# Nanobody substitutions against a DjlA-like co-chaperone domain

Target, a co-chaperone DjlA N-terminal domain-containing protein from Rhodobacterales: MPFILGALALLGAAYFWYSRMRGAADMAGELMEAAGDVRAAARRFGYKLRRKEHPVDGVEEPVVAAAGIAEAFISLDDLPTRGQRTGILQGLQKAYRVDLNGAEEAAVLGRWLVGQCGAPDAAISRIVKKLHSLGGQGALQPLLTVLDTAAGAEGGSLGPRQQEALAEISRRFGV

Starting nanobody, numbered sequentially rather than by an antibody scheme: QVQLQESGGGLVQPGGSLRLSCAASGTDDPLIFLGWYRQAPGKERELVASILVGGTADYAESVEGRFTISRDNVKNTLYLQMNSLKPEDTAMYYCRDRVTGSWGQGTQVTVSS

The predicted pose of the binder on its target:
Amino acid sequence: MPFILGALALLGAAYFWYSRMRGAADMAGELMEAAGDVRAAARRFGYKLRRKEHPVDGVEEPVVAAAGIAEAFISLDDLPTRGQRTGILQGLQKAYRVDLNGAEEAAVLGRWLVGQCGAPDAAISRIVKKLHSLGGQGALQPLLTVLDTAAGAEGGSLGPRQQEALAEISRRFGV
Amino acid sequence: QVQLQESGGGLVQPGGSLRLSCAASGTDDPLIFLGWYRQAPGKERELVASILVGGTADYAESVEGRFTISRDNVKNTLYLQMNSLKPEDTAMYYCRDRVTGSWGQGTQVTVSS
Repeated sequence: MPFILGALALLGAAYFWYSRMRGAADMAGELMEAAGDVRAAARRFGYKLRRKEHPVDGVEEPVVAAAGIAEAFISLDDLPTRGQRTGILQGLQKAYRVDLNGAEEAAVLGRWLVGQCGAPDAAISRIVKKLHSLGGQGALQPLLTVLDTAAGAEGGSLGPRQQEALAEISRRFGV
Repeated sequence: QVQLQESGGGLVQPGGSLRLSCAASGTDDPLIFLGWYRQAPGKERELVASILVGGTADYAESVEGRFTISRDNVKNTLYLQMNSLKPEDTAMYYCRDRVTGSWGQGTQVTVSS
């Protein structure tokens, strides 16, 4: 019996290490194909992508989730403007107390995440779920600050798809 | 169709106070992004204060510390408490639903001896 238990422990340890190495390789593969600025942003924000998980599941910091939602939000109805992109950076700095460089890196990683989701509305739906899991109800007000600042940069009203996305976000947070 | 109606404007002496109200109708849901704007004679319309559905507020530098924006989500009403009024605050004041872009018709505030 003792040598059987020892053998099972060794096989379990070997399988555990093998599974860890495969997960790391898959994670590195997807991220290694990303541009250098995306990889740098991923390192800054402790991004952790695992095998068989969606890239959004690797987000550890709410500021990255908020950046992704905002980047998708400004793409819903029309092409993003420079004013809207500047507004995202200003909103991120205000709501999450990051400097300009941190806001720019969060936006870079956020845009990459949106690209991993396909359409901007699908990106918002997935990333809002992740944001809610990271920060609960407390995540809503910082997100709304970013969206308000981004949309307000051009002085207009929200487009119809932006209005729908905002309604979905509000429902997720019970507002 | 969201509809907005301002009230509470008037003539007041410098140093005085006024409280503006904006009643929203045409929806049962709380409005997400609300704001007060003003337009003085010969000037562009400018944002005075904004408020999110959760209560987070932001103010123009010229009014910070003197004006307070608030909202009642049950009544669907937006407020602006204006204290320590100055002649420079004389303007037509508008509330706005920043989601749809809807404006109220405005309420005049005049600060004069």

The site combined helical target residues, including L144, L147, D148 and L166, with a loop carrying L158. The binder's F33 (CDR1) and V99 (CDR3) lay against its leucines, while D58 (CDR2) and R98 (CDR3) formed salt bridges with target K94 and D148.

All structures and binding effects here are computed predictions, not experimental measurements. Each mutant was built on and compared with the incumbent, the best design up to that point.

## 1. F33Q

F33Q was predicted to weaken binding sharply. The binder's phenylalanine had rested against target L144, L147, D148, L158 and L166, and with glutamine no reliable pose emerged. A polar amide was probably a poor partner for so many leucines.

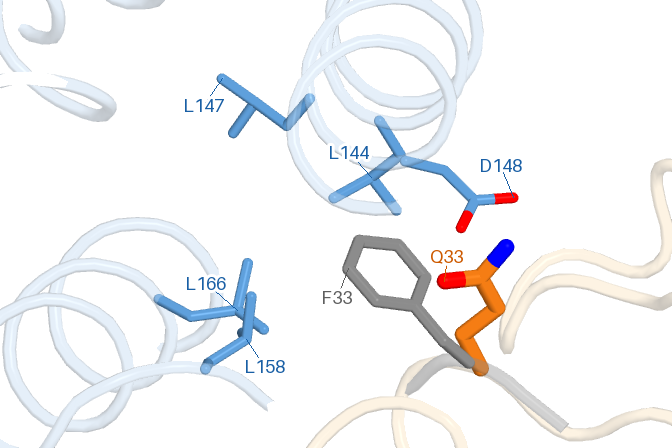
F33Q overlaid on the earlier pose near L144, L147, L158 and L166, with the old side chain gray, the new one orange and target residues blue. In every panel, a dashed line is a polar contact in that particular model; the text goes by what most predictions agree on, which may be fewer bonds.

## 2. L34A+L52H

L34A+L52H was a better predicted binder and became the incumbent. In CDR2, L52 had leaned on target L144, T145 and D148. H52 lay against Q141, L144 and T145, hydrogen-bonding to the T145 side chain and the backbones of Q141 and T145, while binder I32 lost touch with L144.

Histidine plausibly suited this partly polar stretch of helix. Position 34 in CDR1 made no lasting contact either way, but neither substitution was tested alone.

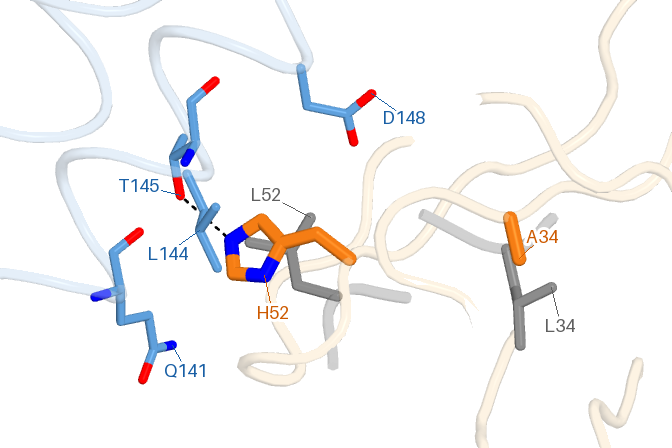
L34A+L52H with target Q141, L144, T145 and D148.

## 3. I51K

I51K gave a much poorer predicted binder. This CDR2 isoleucine had only grazed target D148; lysine made no lasting contact, and binder H52 lost its bond to the Q141 backbone. The equivalent residue usually points into a nanobody's core, so the substitution may have disturbed the loop's support.

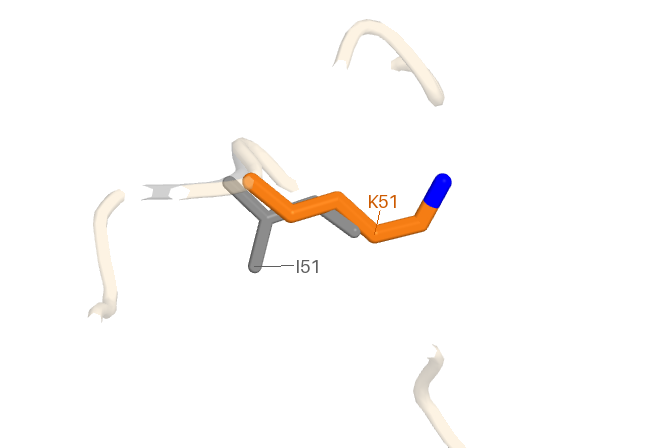
I51K, with no target residue close enough to be drawn.

## 4. F33K

Predicted binding fell steeply with F33K, and no dependable pose remained. Although target D148 offered an opposite charge, the ring's other neighbours had been leucines, among which a lysine would probably be costly to bury.

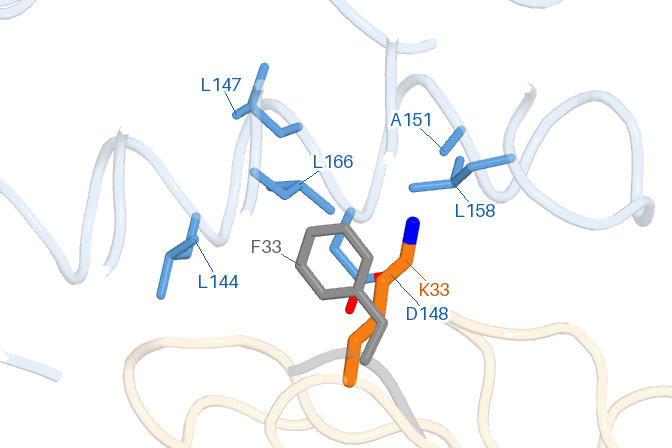
F33K overlaid on the earlier pose near L144, L147, D148, L158 and L166.

## 5. D58Y

D58Y left predicted binding essentially unchanged and was not kept. The salt bridge to target K94 disappeared, tyrosine found no steady partner, and binder H52 lost its bond to the Q141 backbone. Those contacts apparently mattered little here.

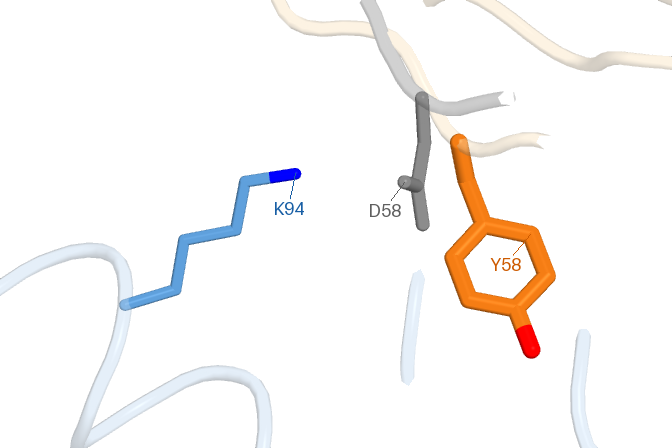
D58Y with target K94.

## 6. F33G+S50G

F33G+S50G was a far poorer predicted binder, with no reliable pose. Glycine left nothing to fill the ring's place among the target leucines, whereas S50 in CDR2 had merely brushed D148. Losing the ring was the likelier cause, though two glycines could also have loosened the binder.

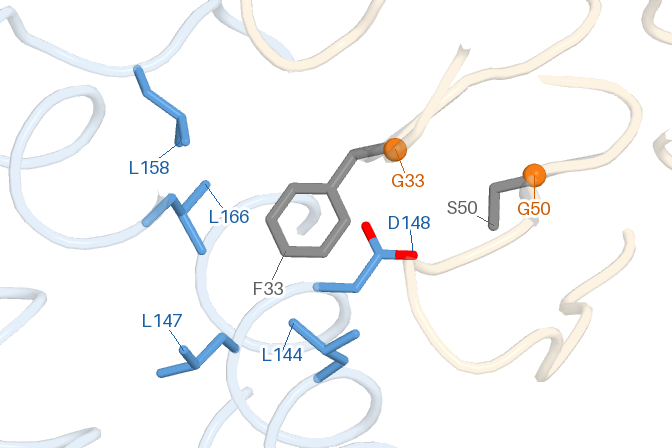
F33G+S50G overlaid on the earlier pose near L144, L147, D148, L158 and L166.

## 7. F33R+V99L

F33R+V99L was predicted to weaken binding greatly, and its placement was uncertain. V99 had paired backbone to backbone with target L158, hydrogen-bonded to Q163, and nestled against both and L166. Leucine may have fitted there poorly, but a charge replacing F33 could itself explain the loss.

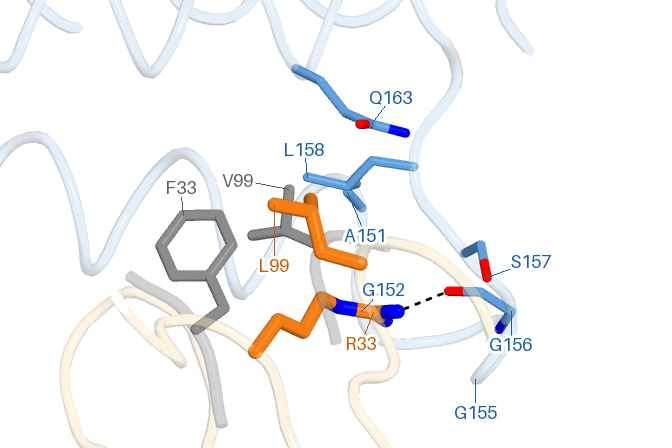
F33R+V99L with target A151, G152, G155 to L158 and Q163.

## 8. I51P+H52N

I51P+H52N yielded a much poorer predicted binder that could not be placed with confidence. Proline may have distorted CDR2, and asparagine, though able to hydrogen-bond, offered less surface than histidine to target Q141, L144 and T145. Their effects could not be separated.

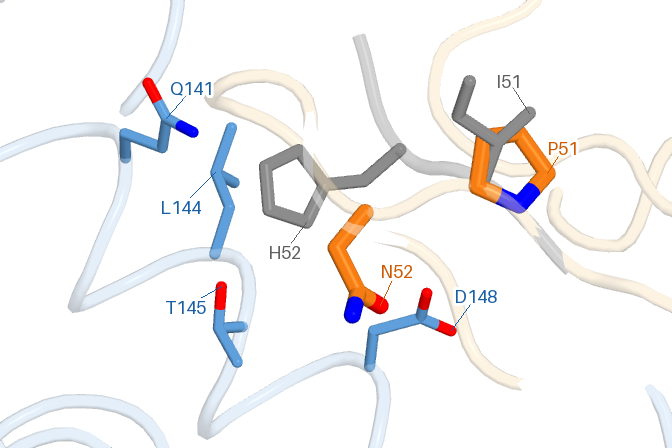
I51P+H52N overlaid on the earlier pose near Q141, L144, T145 and D148.

## 9. H52V+G101L

With H52V+G101L, predicted binding weakened substantially and no trustworthy pose was found. Valine could not reproduce histidine's hydrogen bonds to target Q141 and T145. G101 in CDR3 had scarcely met target S157, but leucine there may have crowded or strained the loop.

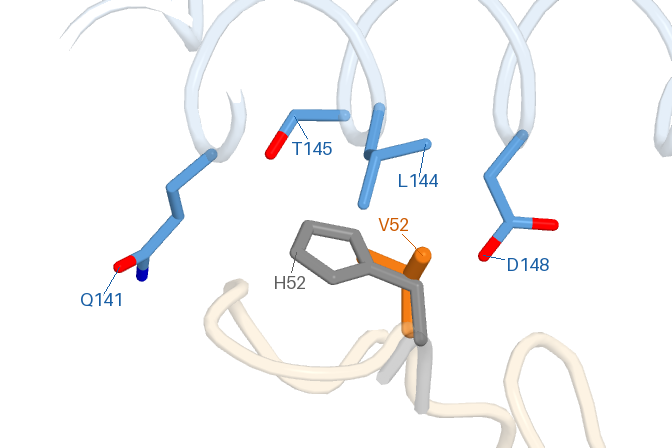
H52V overlaid on the earlier pose near Q141, L144, T145 and D148.

## 10. I32V+F33I

I32V+F33I was also a far poorer predicted binder, lacking a credible pose. Both positions stayed hydrophobic, but valine shortened the CDR1 side chain that had touched target L166, and branched isoleucine replaced a flat ring. Size and shape therefore seemed to matter as well.

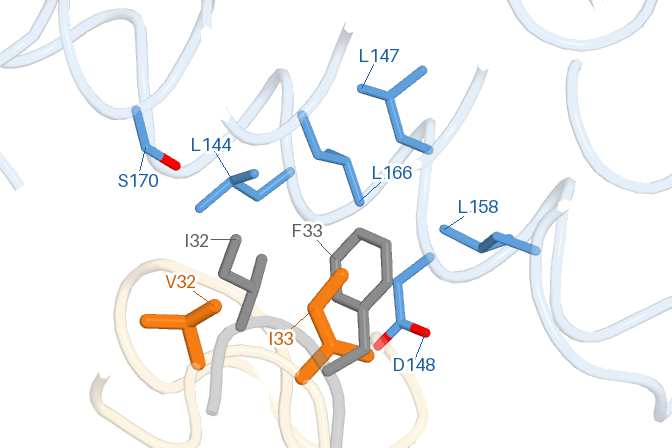
I32V+F33I overlaid on the earlier pose near L144, L147, L158 and L166.

## 11. F33M+T100V

F33M+T100V was predicted to weaken binding markedly. Methionine still reached target L147, D148 and L166 but missed L144 and L158. In CDR3, V100 skimmed S157 and Q163 just as threonine had, making incomplete filling at position 33 the more likely explanation.

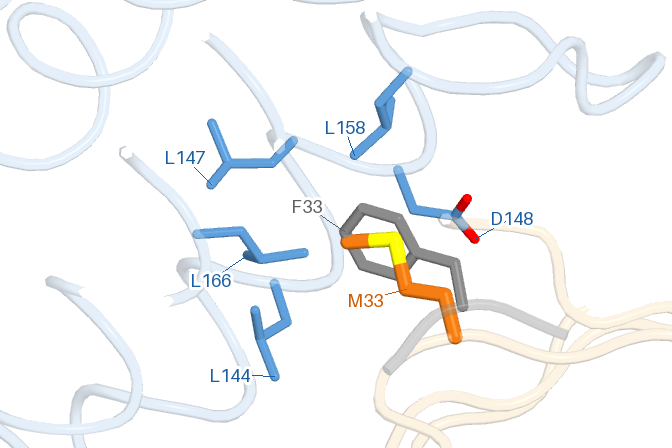
F33M with target L144, L147, D148, L158 and L166.

## 12. G54M

G54M was predicted to strengthen binding and joined L34A+L52H in the incumbent. The CDR2 glycine had only just reached target Q141 and L144, whereas methionine settled against both and L140. Covering this largely hydrophobic helical surface apparently outweighed the loss of binder V99's hydrogen bond to Q163.

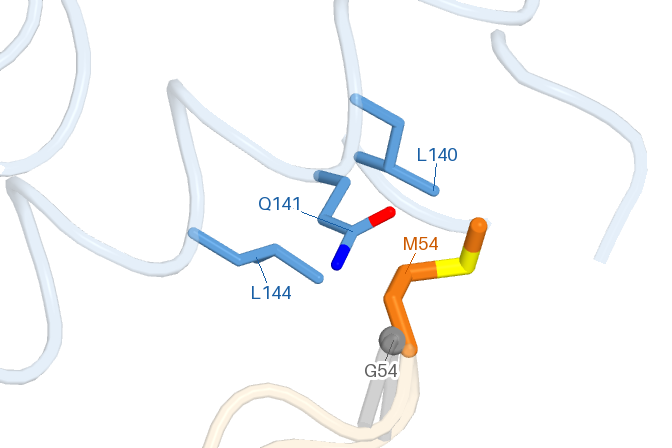
G54M with target L140, Q141 and L144.

## 13. F33L+I51W

F33L+I51W was a much poorer predicted binder, with no dependable pose. Leucine offered the target's leucine cluster less surface than phenylalanine, and tryptophan may have been too bulky at the base of CDR2. Either could have been responsible.

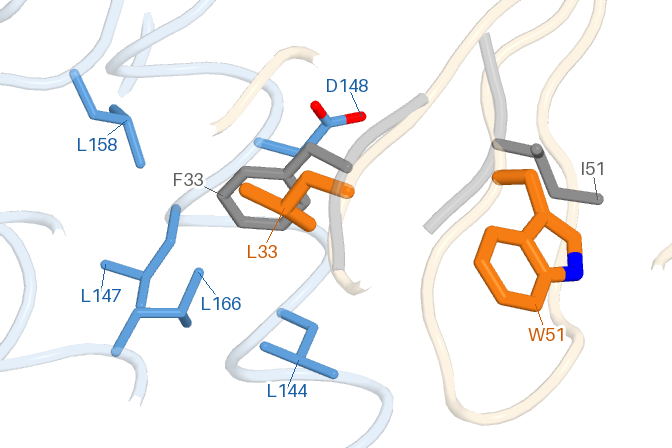
F33L+I51W with target L144, L147, D148, L158 and L166.

## 14. T56E+D58Y

T56E+D58Y produced a better predicted binder and was carried forward. In CDR2, E56 kept threonine's hydrogen bond to target Q141, lay along K94 and took over the salt bridge from D58. Y58 rested on D148 and T149 and hydrogen-bonded to the D148 backbone. Elsewhere, binder framework residue L47 met A153, S50 bonded to D148, and R98 gained a bond to that residue's backbone.

D58Y alone had been neutral, so moving the acid to position 56 may have let the tyrosine contribute while K94 stayed paired. However, T56E was never tested alone, and M54 had arrived in between.

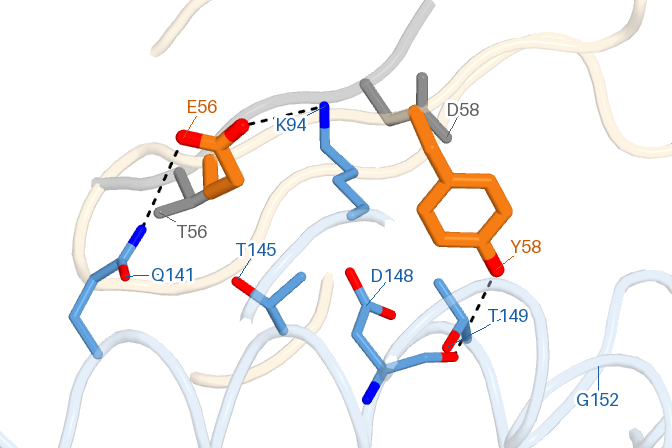
T56E+D58Y with target K94, Q141, D148 and T149.

## 15. V99I

V99I was a poorer predicted binder. Isoleucine preserved the backbone pairing with target L158 and the contacts with L158 and Q163, but lost L166. The extra carbon probably fitted less neatly between target loop and helix.

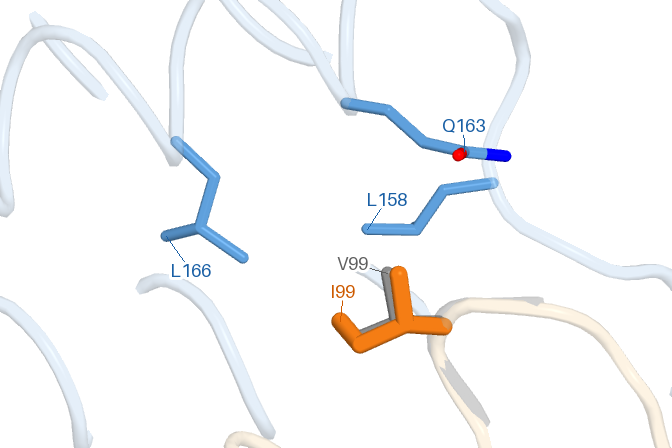
V99I with target L158, Q163 and L166.

## 16. I51N+M54D

I51N+M54D was predicted to weaken binding severely, leaving no reliable pose. Aspartate put a charge where methionine had covered target L140, Q141 and L144, while asparagine made a probably inward-facing position polar. Both may have contributed.

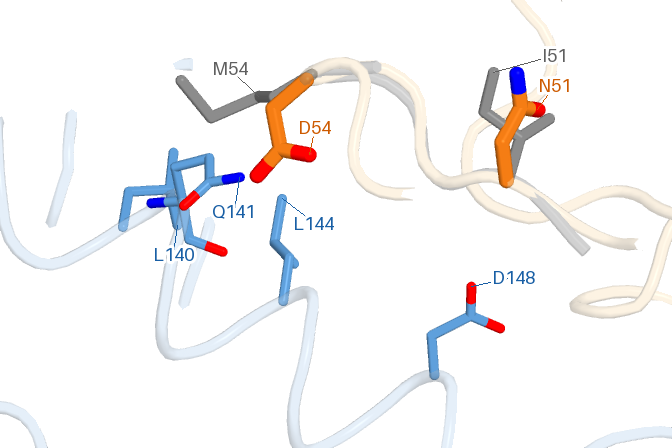
I51N+M54D overlaid on the earlier pose near L140, Q141, L144 and D148.

## 17. F33D

F33D made a far poorer predicted binder, again without a convincing pose. A short carboxylate could hardly replace the ring among the target leucines, and it probably repelled D148 too.

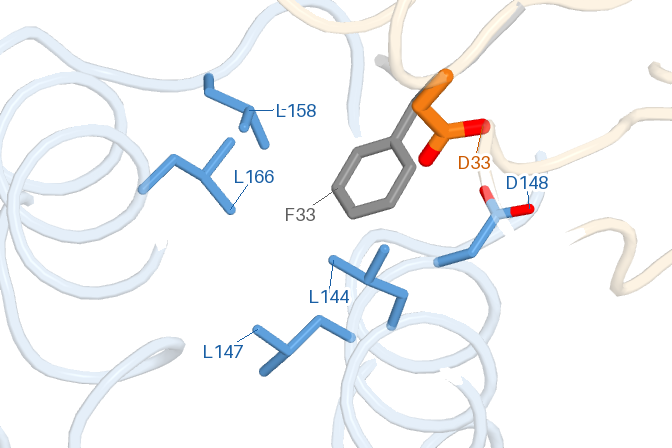
F33D overlaid on the earlier pose near L144, L147, D148, L158 and L166.

## 18. I51F+G101R

Predicted binding was much weaker for I51F+G101R, which could not be placed reliably. The original residues had made only glancing contact with target D148 and S157, so lost contacts did not explain the result. Larger side chains may have disrupted CDR2 or CDR3.

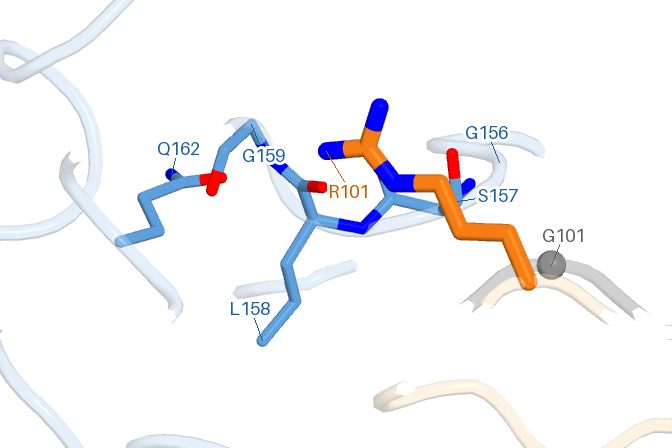
G101R overlaid on the earlier pose near G156, S157, L158, G159 and Q162.

## The best design and what the target favors

The best design carried L34A+L52H+G54M+T56E+D58Y. It was a far better predicted binder than the start, with a confidently modelled interface.

Final sequence: QVQLQESGGGLVQPGGSLRLSCAASGTDDPLIFAGWYRQAPGKERELVASIHVMGEAYYAESVEGRFTISRDNVKNTLYLQMNSLKPEDTAMYYCRDRVTGSWGQGTQVTVSS

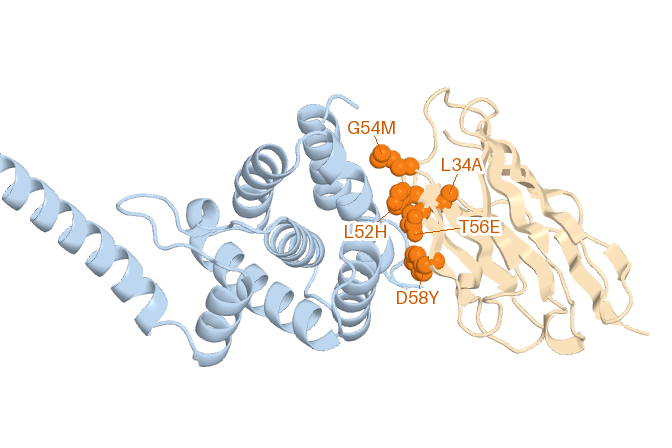
The final complex, with the target pale blue, the binder pale orange and side chains that differ from the start as orange spheres.

The predictions favored hydrophobic side chains fitted closely to the target's leucines. Phenylalanine at binder position 33 spanned L144, L147, L158 and L166. Valine at 99 sat against L158 and L166 while pairing with the L158 backbone, and methionine at 54 extended coverage to L140.

Around this centre they favored polar partners: histidine at 52 for T145, and glutamate at 56 for K94 and Q141, together with tyrosine at 58 against D148 and T149. Binder S50 and R98 also bonded to D148, though neither was varied alone.

The predictions argued against replacing F33, especially with polar or charged residues, and against enlarging V99. Every mutant altering I51 or G101 also fared much worse despite their minimal target contact, although most carried a second substitution, so both are best left unchanged.